Substitutions in a nanobody against a Devosia enhydra T5orf172 domain protein

The target was a T5orf172 domain-containing protein from Devosia enhydra. The site lay on the helices of its C-terminal half and the tail that follows them. All structures and outcomes here were computed by a structure prediction model, and none was measured in an experiment.

Target sequence: MCRRNWHSTTTLGQTSDPSGYVYVITHPHFPGWVKVGQTNDPRRRLSSYNTGDPDRGYHLYVAAPTLGRRHAEWLAHKTLRRLGYAKKGEWFDAPPAKAESVVRRAAAQADEEFDPRS

Starting nanobody: EVQLVESGGGLVQPGGSLRLSCAASGRTSKIILMGWFRQAPGKGRELVASIDVDDGDTYYPDSVEGRFTISRDNAKRMVYLQMNSLRAEDTAVYYCAAVEGPSLNLGYDYWGQGTQVTVSS

Modelled complex:
């Protein structure tokens, strides 16, 4: 058994490289809502969303770089909830500009709580 | 003002288990998140587990996910860290920490004194 991926291993970068982006996505069919997520590749993630959309209407509003993308997403979700925005899955009934402010601060906080030498 | 006091640190062999406890006292009603951090010699402090005190949702970095579990006992105002399958690289001082709301700032406001965990053969 080699040290490479096998059927139960995690996918690229998710378990060994926590850096990436926390992002805000909008869609005109969901006015007043934003999706807040994380990825190591924002262009590929956006393309994936739009593959399932005949209008290709998903728009990447912001992608904030961070050393700890999963942690930054978790923080952003908690911040939006505590600000009073409703949550459905990864979607929040928040203005895009407010969500941008939240994700940029969450990215910075995750960086402060991450030790890249560990 | 909140006080956090950790306990349960010690010496353990690789592959072993250890359970850390954090007793919270004072004005804990405004605490919104609790977490465990660790700091190894010569390294920065890093988060190893967080819990939302309202809905119980948890977060773990990849380095400990599947091995560490954070939990809370509401009645006792206690937070725990169960550490399994311990490795030499888990050797560190472990700190309990808490975030006070309401705030856009999710920085940890309160910190315990730390408890040493040493994993060696």
């Amino acid at each position: 058994m080699c040290r490479r991926n096998w059927h139960s291993t995690t996918t690229l970068g998710q378990t060994s490289d926590p850096s990436g982006y926390v992002y805000v996505i909008t869609h005109p069919h969901f006015p007043g809502w934003v999706k807040v997520g994380q990825t190591n590749d924002p262009r590929r993630r956006l393309s994936s969303y739009n593959t399932g959309d005949p209008d290709r209407g998903y728009h990447l509003y912001v992608a904030a770089p961070t050393l700890g993308r999963r942690h930054a997403e978790w923080l952003a979700h908690k911040t939006l909830r505590r600000l009073g925005y409703a949550k459905k899955g990864e979607w929040f009934d928040a203005p895009p500009a407010k969500a941008e402010s939240v994700v940029r601060r969450a990215a910075a906080q995750a960086d402060e709580e991450f030790d890249p030498r560990s | 003002e909140v006080q956090l006091v950790e306990s349960g640190g010690g010496l353990v062999q690789p592959g072993g288990s250890l359970r850390l406890s954090c007793a919270a006292s004072g004005r804990t009603s405004k605490i919104i998140l609790m977490g465990w951090f660790r700091q190894a010699p010569g390294k920065g402090r890093e988060l190893v587990a967080s819990i939302d005190v309202d809905d119980g949702d948890t977060y773990y970095p990849d380095s400990v996910e599947g091995r560490f579990t954070i939990s809370r006992d509401n009645a006792k105002r206690m937070v725990y860290l169960q550490m399994n399958s311990l490795r030499a690289e888990d050797t560190a001082v472990y700190y309990c920490a808490a975030v006070e709301g309401p705030s856009l700032n999710l920085g940890y406001d309160y910190w315990g004194q730390g408890t040493q965990v040493t994993v060696s053969s």

Numbering ran sequentially along each chain, with no antibody scheme. In the starting model, the binder's CDR2 faced the target's Arg70, His71, Trp74, Lys78 and Arg82, while CDR3 reached the target's Leu75, Leu83 and Glu113. All substitutions were in the binder, and each round was compared with the baseline, the best design up to that point.

Round 1 made p.Leu104Val in CDR3, where the leucine rested against the target's Leu83. The variant ranked lower and was dropped. It had no reliable pose, so contacts could not explain the result.

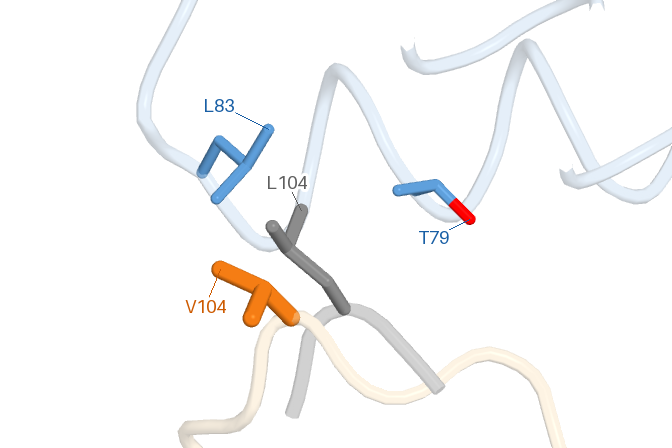
The p.Leu104Val substitution, with the old side chain in gray, the new one in orange and the target's Thr79 and Leu83 in blue. The close-ups each come from a single predicted structure, whose polar contacts are dashed; the discussion ignores those that don't recur across predictions.

Round 2 tried p.Asp57Ile in CDR2. The aspartate hydrogen-bonded to the target's Trp74 and lay against its Lys78 in a salt bridge. The calculation strongly disfavored the change and could not place the binder with confidence. Isoleucine offers neither a charge nor a side-chain hydrogen-bond acceptor, which probably accounted for the loss.

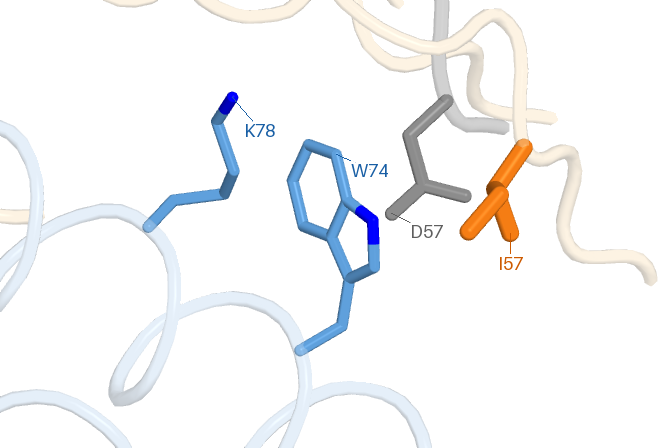
The p.Asp57Ile substitution beside the target's Trp74 and Lys78.

Round 3, p.Leu104Phe, again replaced the leucine next to the target's Leu83. It was predicted to be harmless but no better, and the baseline stood. The ring touched the target's Thr79 and Leu83, while binder Tyr60 lost its backbone hydrogen bond to the target's Arg70. There seemed to be room for a larger hydrophobic group, without any net reward.

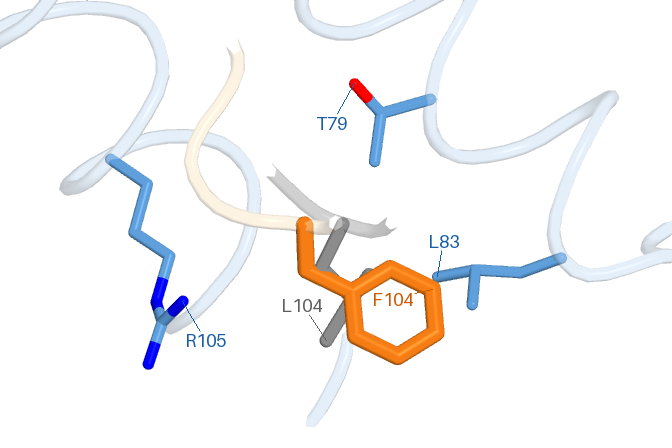
The p.Leu104Phe substitution with the target's Thr79, Leu83 and Arg105.

Round 4 introduced p.Tyr108Gln at a CDR3 tyrosine that leaned on the target's Glu113. This came out far behind in the prediction, with no dependable pose. Glutamine presumably could not replace the broad packing surface of the ring.

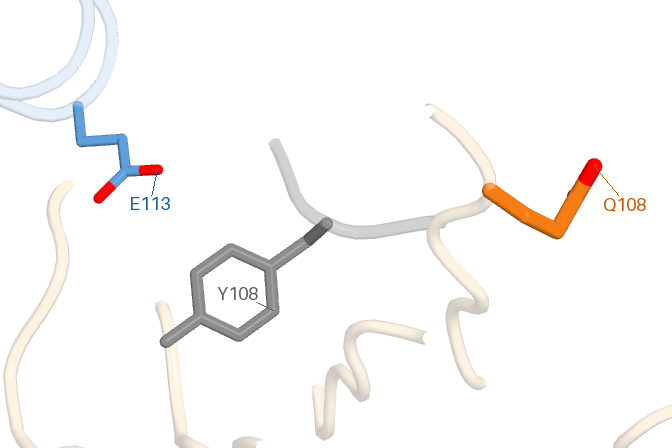
The p.Tyr108Gln substitution, overlaid on the earlier pose, near the target's Glu113.

Round 5 made p.Leu106Glu in CDR3, where the leucine met the target's Leu75. It was expected to reduce affinity sharply, and the binder's placement became uncertain. The likely cost was bringing a charged group, which prefers water, against a hydrophobic surface.

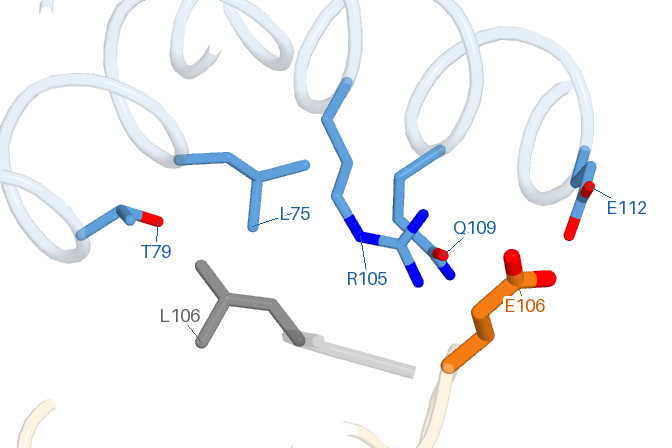
The p.Leu106Glu substitution, overlaid on the earlier pose, with the target's Leu75, Arg105 and Gln109.

Round 6 tried p.Ile32Trp in CDR1, where the isoleucine lay against the target's Arg82. The variant ranked far higher and became the baseline. The tryptophan covered the target's Lys78 as well as Arg82. Binder Asp57 also settled against the target's Trp74, and binder Leu106 against its Arg105 and Ala106. An indole suits the long hydrocarbon stems and positive tips of lysine and arginine, which plausibly drove the gain.

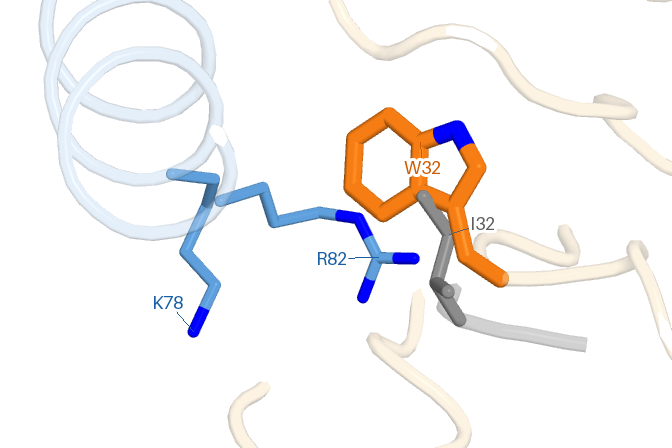
The p.Ile32Trp substitution beside the target's Lys78 and Arg82.

Round 7, p.Thr58Ser, altered a CDR2 residue whose backbone hydrogen-bonded to the target's Trp74. The prediction was essentially unchanged, and threonine stayed. Serine only grazed Trp74, and binder Glu46 lost a close approach to the target's like-charged Asp115. These effects may have offset each other, or both may have been minor.

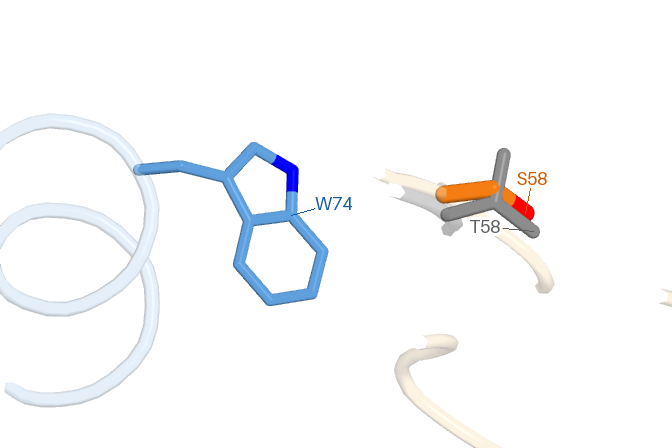
The p.Thr58Ser substitution near the target's Trp74.

Round 8 made p.Tyr59Trp in CDR2, where the tyrosine sat on the target's Arg70, His71 and Trp74. This was favored by the calculation and joined Trp32 in the baseline. The tryptophan kept those neighbors and reached the target's Phe114, while binder Leu47 gained packing against the target's Glu113. Binder Thr58 lost its backbone bond to Trp74, and binder Glu46 its contact with the target's Asp115. The larger ring probably bridged the target's helix and tail more fully.

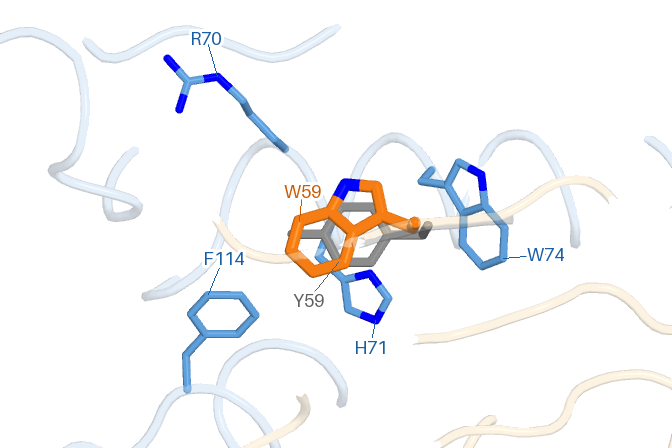
The p.Tyr59Trp substitution among the target's Arg70, His71, Trp74 and Phe114.

Round 9 introduced p.Asp57Asn at the aspartate that engaged the target's Trp74 and Lys78. It was predicted to be very harmful, and no trustworthy pose emerged. Asparagine has nearly the same shape and can still hydrogen-bond, so the negative charge facing Lys78 appeared to be what mattered.

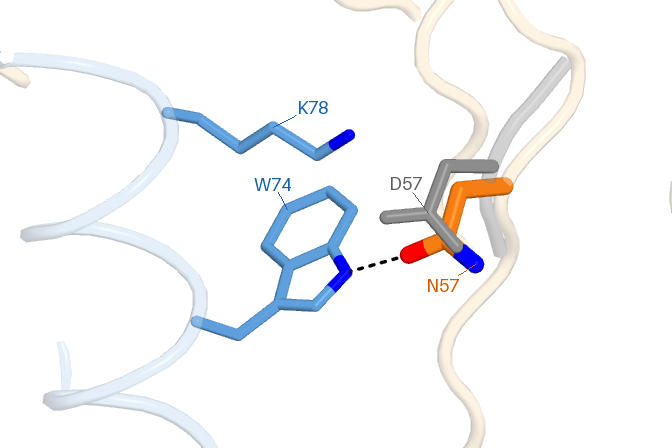
The p.Asp57Asn substitution beside the target's Trp74 and Lys78.

Round 10 combined p.Leu33Ile + p.Val53Thr + p.Leu104Val. Leu33 in CDR1 touched the target's Trp74, Val53 in CDR2 had no consistent partner on the target, and Leu104 now lay against the target's Val102 and Arg105. The set ranked far lower. Ile33 still met Trp74, Thr53 stayed out of steady contact, and Val104 sat against the target's Thr79 and Leu83. Binder Asp54 lost its salt bridge to the target's Arg82, and packing against Trp74 passed from binder Asp57 to Asp52. CDR2 may have been disturbed, but no single substitution could be blamed.

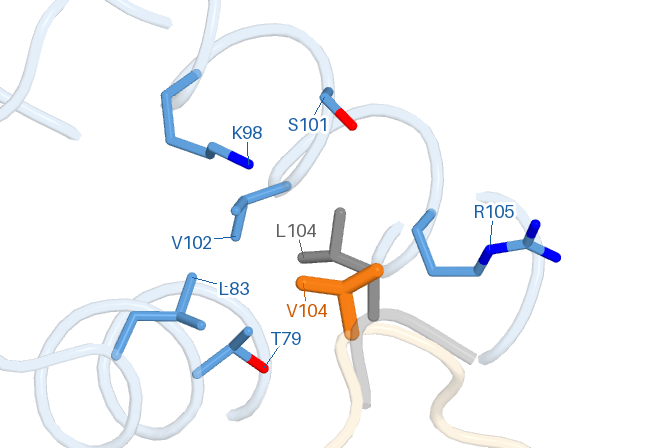
The p.Leu104Val substitution from this set, with the target's Thr79, Leu83, Val102 and Arg105.

Round 11 made p.Leu104Val alone, shortening the leucine beside the target's Val102 and Arg105. It came out level with the baseline and was not kept. The valine touched the target's Leu83 instead. Its effect seemed to depend on the surrounding sequence, given round 1, and by itself it did not explain round 10.

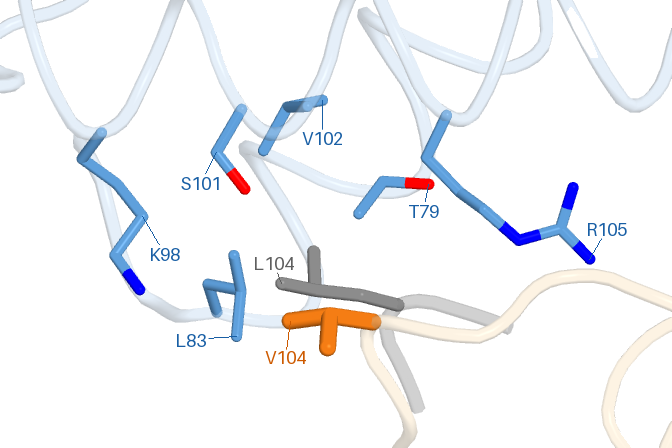
The lone p.Leu104Val substitution with the target's Leu83, Val102 and Arg105.

Round 12 tried p.Asp57Trp, removing the carboxylate that bonded to the target's Trp74 and Lys78. The variant fell far behind in the prediction and had no well-defined pose. Aromatic bulk apparently could not make up for the missing charge, in keeping with the isoleucine and asparagine results.

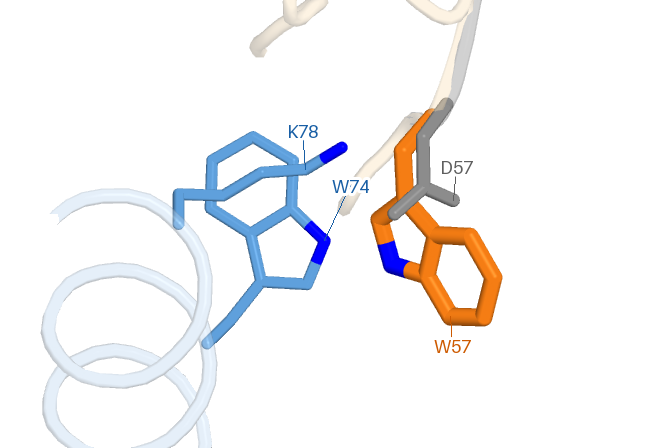
The p.Asp57Trp substitution, overlaid on the earlier pose, with the target's Trp74 and Lys78.

Round 13 combined p.Leu33Ile + p.Val99Ile + p.Leu104Val. Leu33 rested on the target's Trp74 and Leu104 on its Val102 and Arg105, while Val99 in CDR3 made no lasting target contact. The set was expected to enhance affinity and became the baseline. Ile33 kept Trp74, Ile99 still lacked a steady partner, and Val104 only brushed Arg105. Elsewhere, binder Trp32 reached the target's Thr79, binder Ser50 hydrogen-bonded to the target's His71, and the backbone of binder Asn105 bonded to the target's Arg105. Binder Gly107 lost its backbone bond to the target's Gln109.

The benefit therefore looked indirect, perhaps a resettling of the loops. This set differed from that of round 10 only at binder positions 53 and 99, suggesting that Thr53 hurt, Ile99 helped, or both.

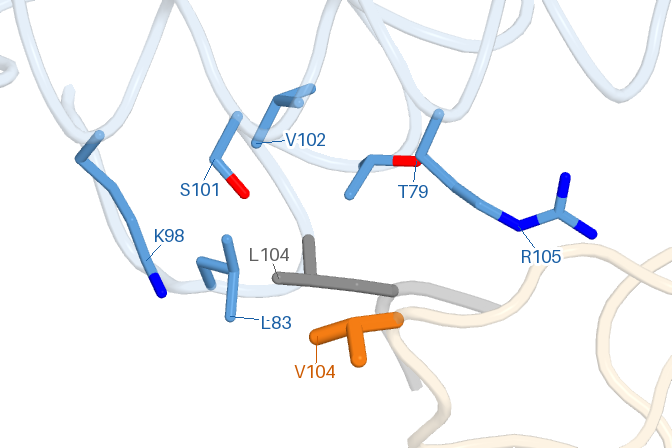
The p.Leu104Val substitution from this combination, with the target's Thr79, Leu83, Val102 and Arg105.

Round 14 made p.Tyr108Thr at the ring that lay on the target's Glu113. It was disfavored by the calculation. Threonine merely skimmed the target's Gln109. Binder Leu47, Ser50 and Ile99 gained packing against the target's Phe114, His71 and Gln109, respectively, but binder Gly44, Arg45 and Asn105 lost backbone bonds to the target's Pro116, Ser118 and Arg105. Together with round 4, this suggested that the ring helped hold the target's tail against the framework.

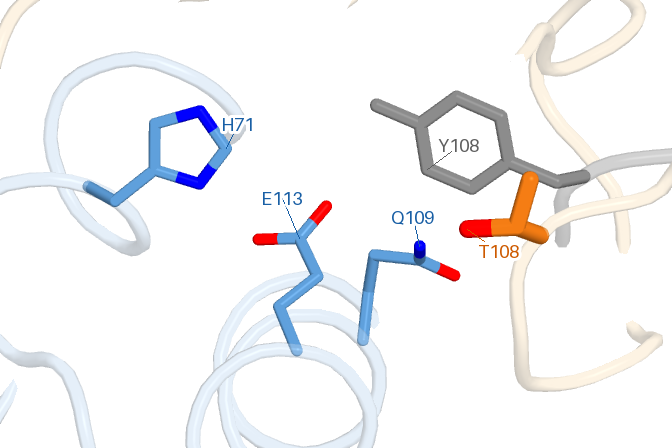
The p.Tyr108Thr substitution with the target's His71, Gln109 and Glu113.

Round 15 combined p.Thr58Ile + p.Leu106Trp + p.Gly107Trp. Thr58 lightly touched the target's Trp74, Leu106 nestled among its Leu75, Arg105, Ala106 and Gln109, and Gly107 just reached its Arg105 and Gln109. The variant ranked far lower and could not be positioned reliably. Adjacent tryptophans may have overcrowded CDR3 against the helices, though the substitutions were not tested separately.

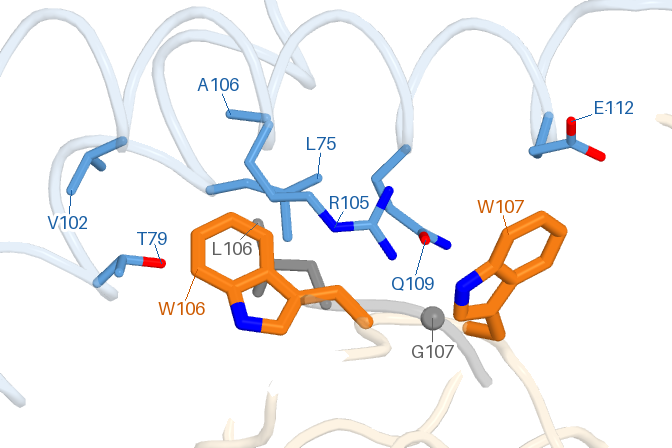
The p.Leu106Trp + p.Gly107Trp substitutions with the target's Leu75, Arg105, Ala106 and Gln109.

Round 16, p.Trp59Gly, removed the ring that spanned the target's Arg70, His71, Trp74 and Phe114. It was predicted to be highly harmful. Glycine made only glancing contact with the target's Arg4, Trp6 and Trp74. Binder Tyr60 met the target's Arg3, and the backbone of binder Leu106 bonded to its Gln109, but binder Arg45 and Leu47 lost their contacts with the target's Ser118 and Glu113. Removing the side chain probably left a gap and loosened the tail.

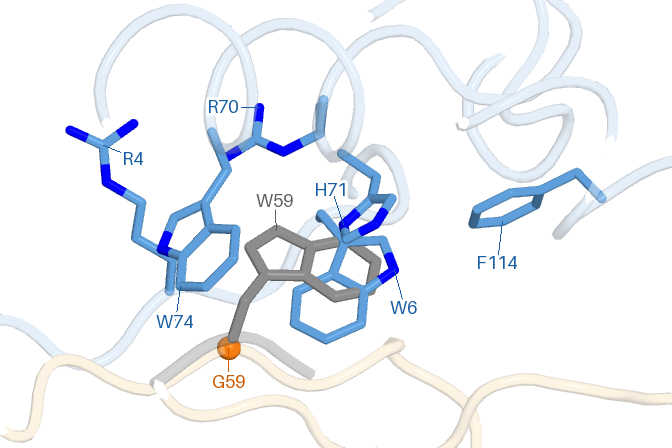
The p.Trp59Gly substitution with the target's Arg70, His71, Trp74 and Phe114.

The best design was that of round 13, carrying p.Ile32Trp + p.Leu33Ile + p.Tyr59Trp + p.Val99Ile + p.Leu104Val. It ranked far higher than the start, and its interface was predicted with confidence.

Final nanobody: EVQLVESGGGLVQPGGSLRLSCAASGRTSKIWIMGWFRQAPGKGRELVASIDVDDGDTWYPDSVEGRFTISRDNAKRMVYLQMNSLRAEDTAVYYCAAIEGPSVNLGYDYWGQGTQVTVSS

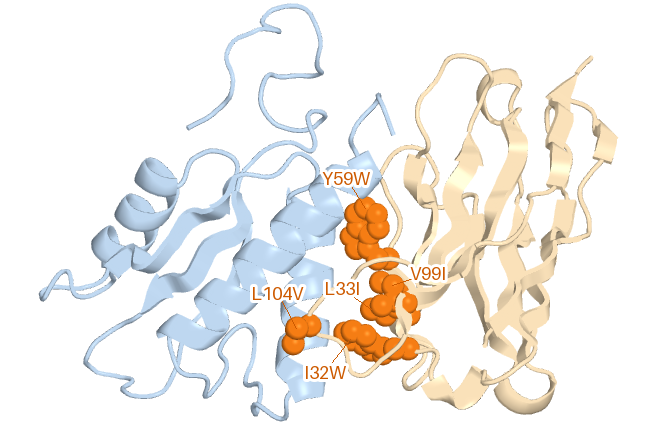
The whole final complex, with the target in pale blue, the binder in pale orange and the side chains that differ from the start as orange spheres.

The predictions favored large aromatic side chains at binder positions 32 and 59, with one tryptophan over the target's Lys78, Thr79 and Arg82 and the other across its Arg70, His71, Trp74 and Phe114. They also favored a negative charge at binder position 57, facing the target's Lys78. Binder Asp52, Asp54, Asp55 and Asp62 formed further salt bridges along that basic helix, though they were never varied. In CDR3, the preferred residues were a hydrophobic leucine at 106 against the target's Leu75 and a tyrosine at 108 against its Glu113. Binder position 104 accepted other hydrophobic residues depending on context, and Ile33, Ile99 and Val104 were favored only as a set. The predictions argued against neutralizing binder Asp57, removing the rings at 59 or 108 and putting an acid at 106, and, less certainly, against crowding 106 and 107 or making 53 polar.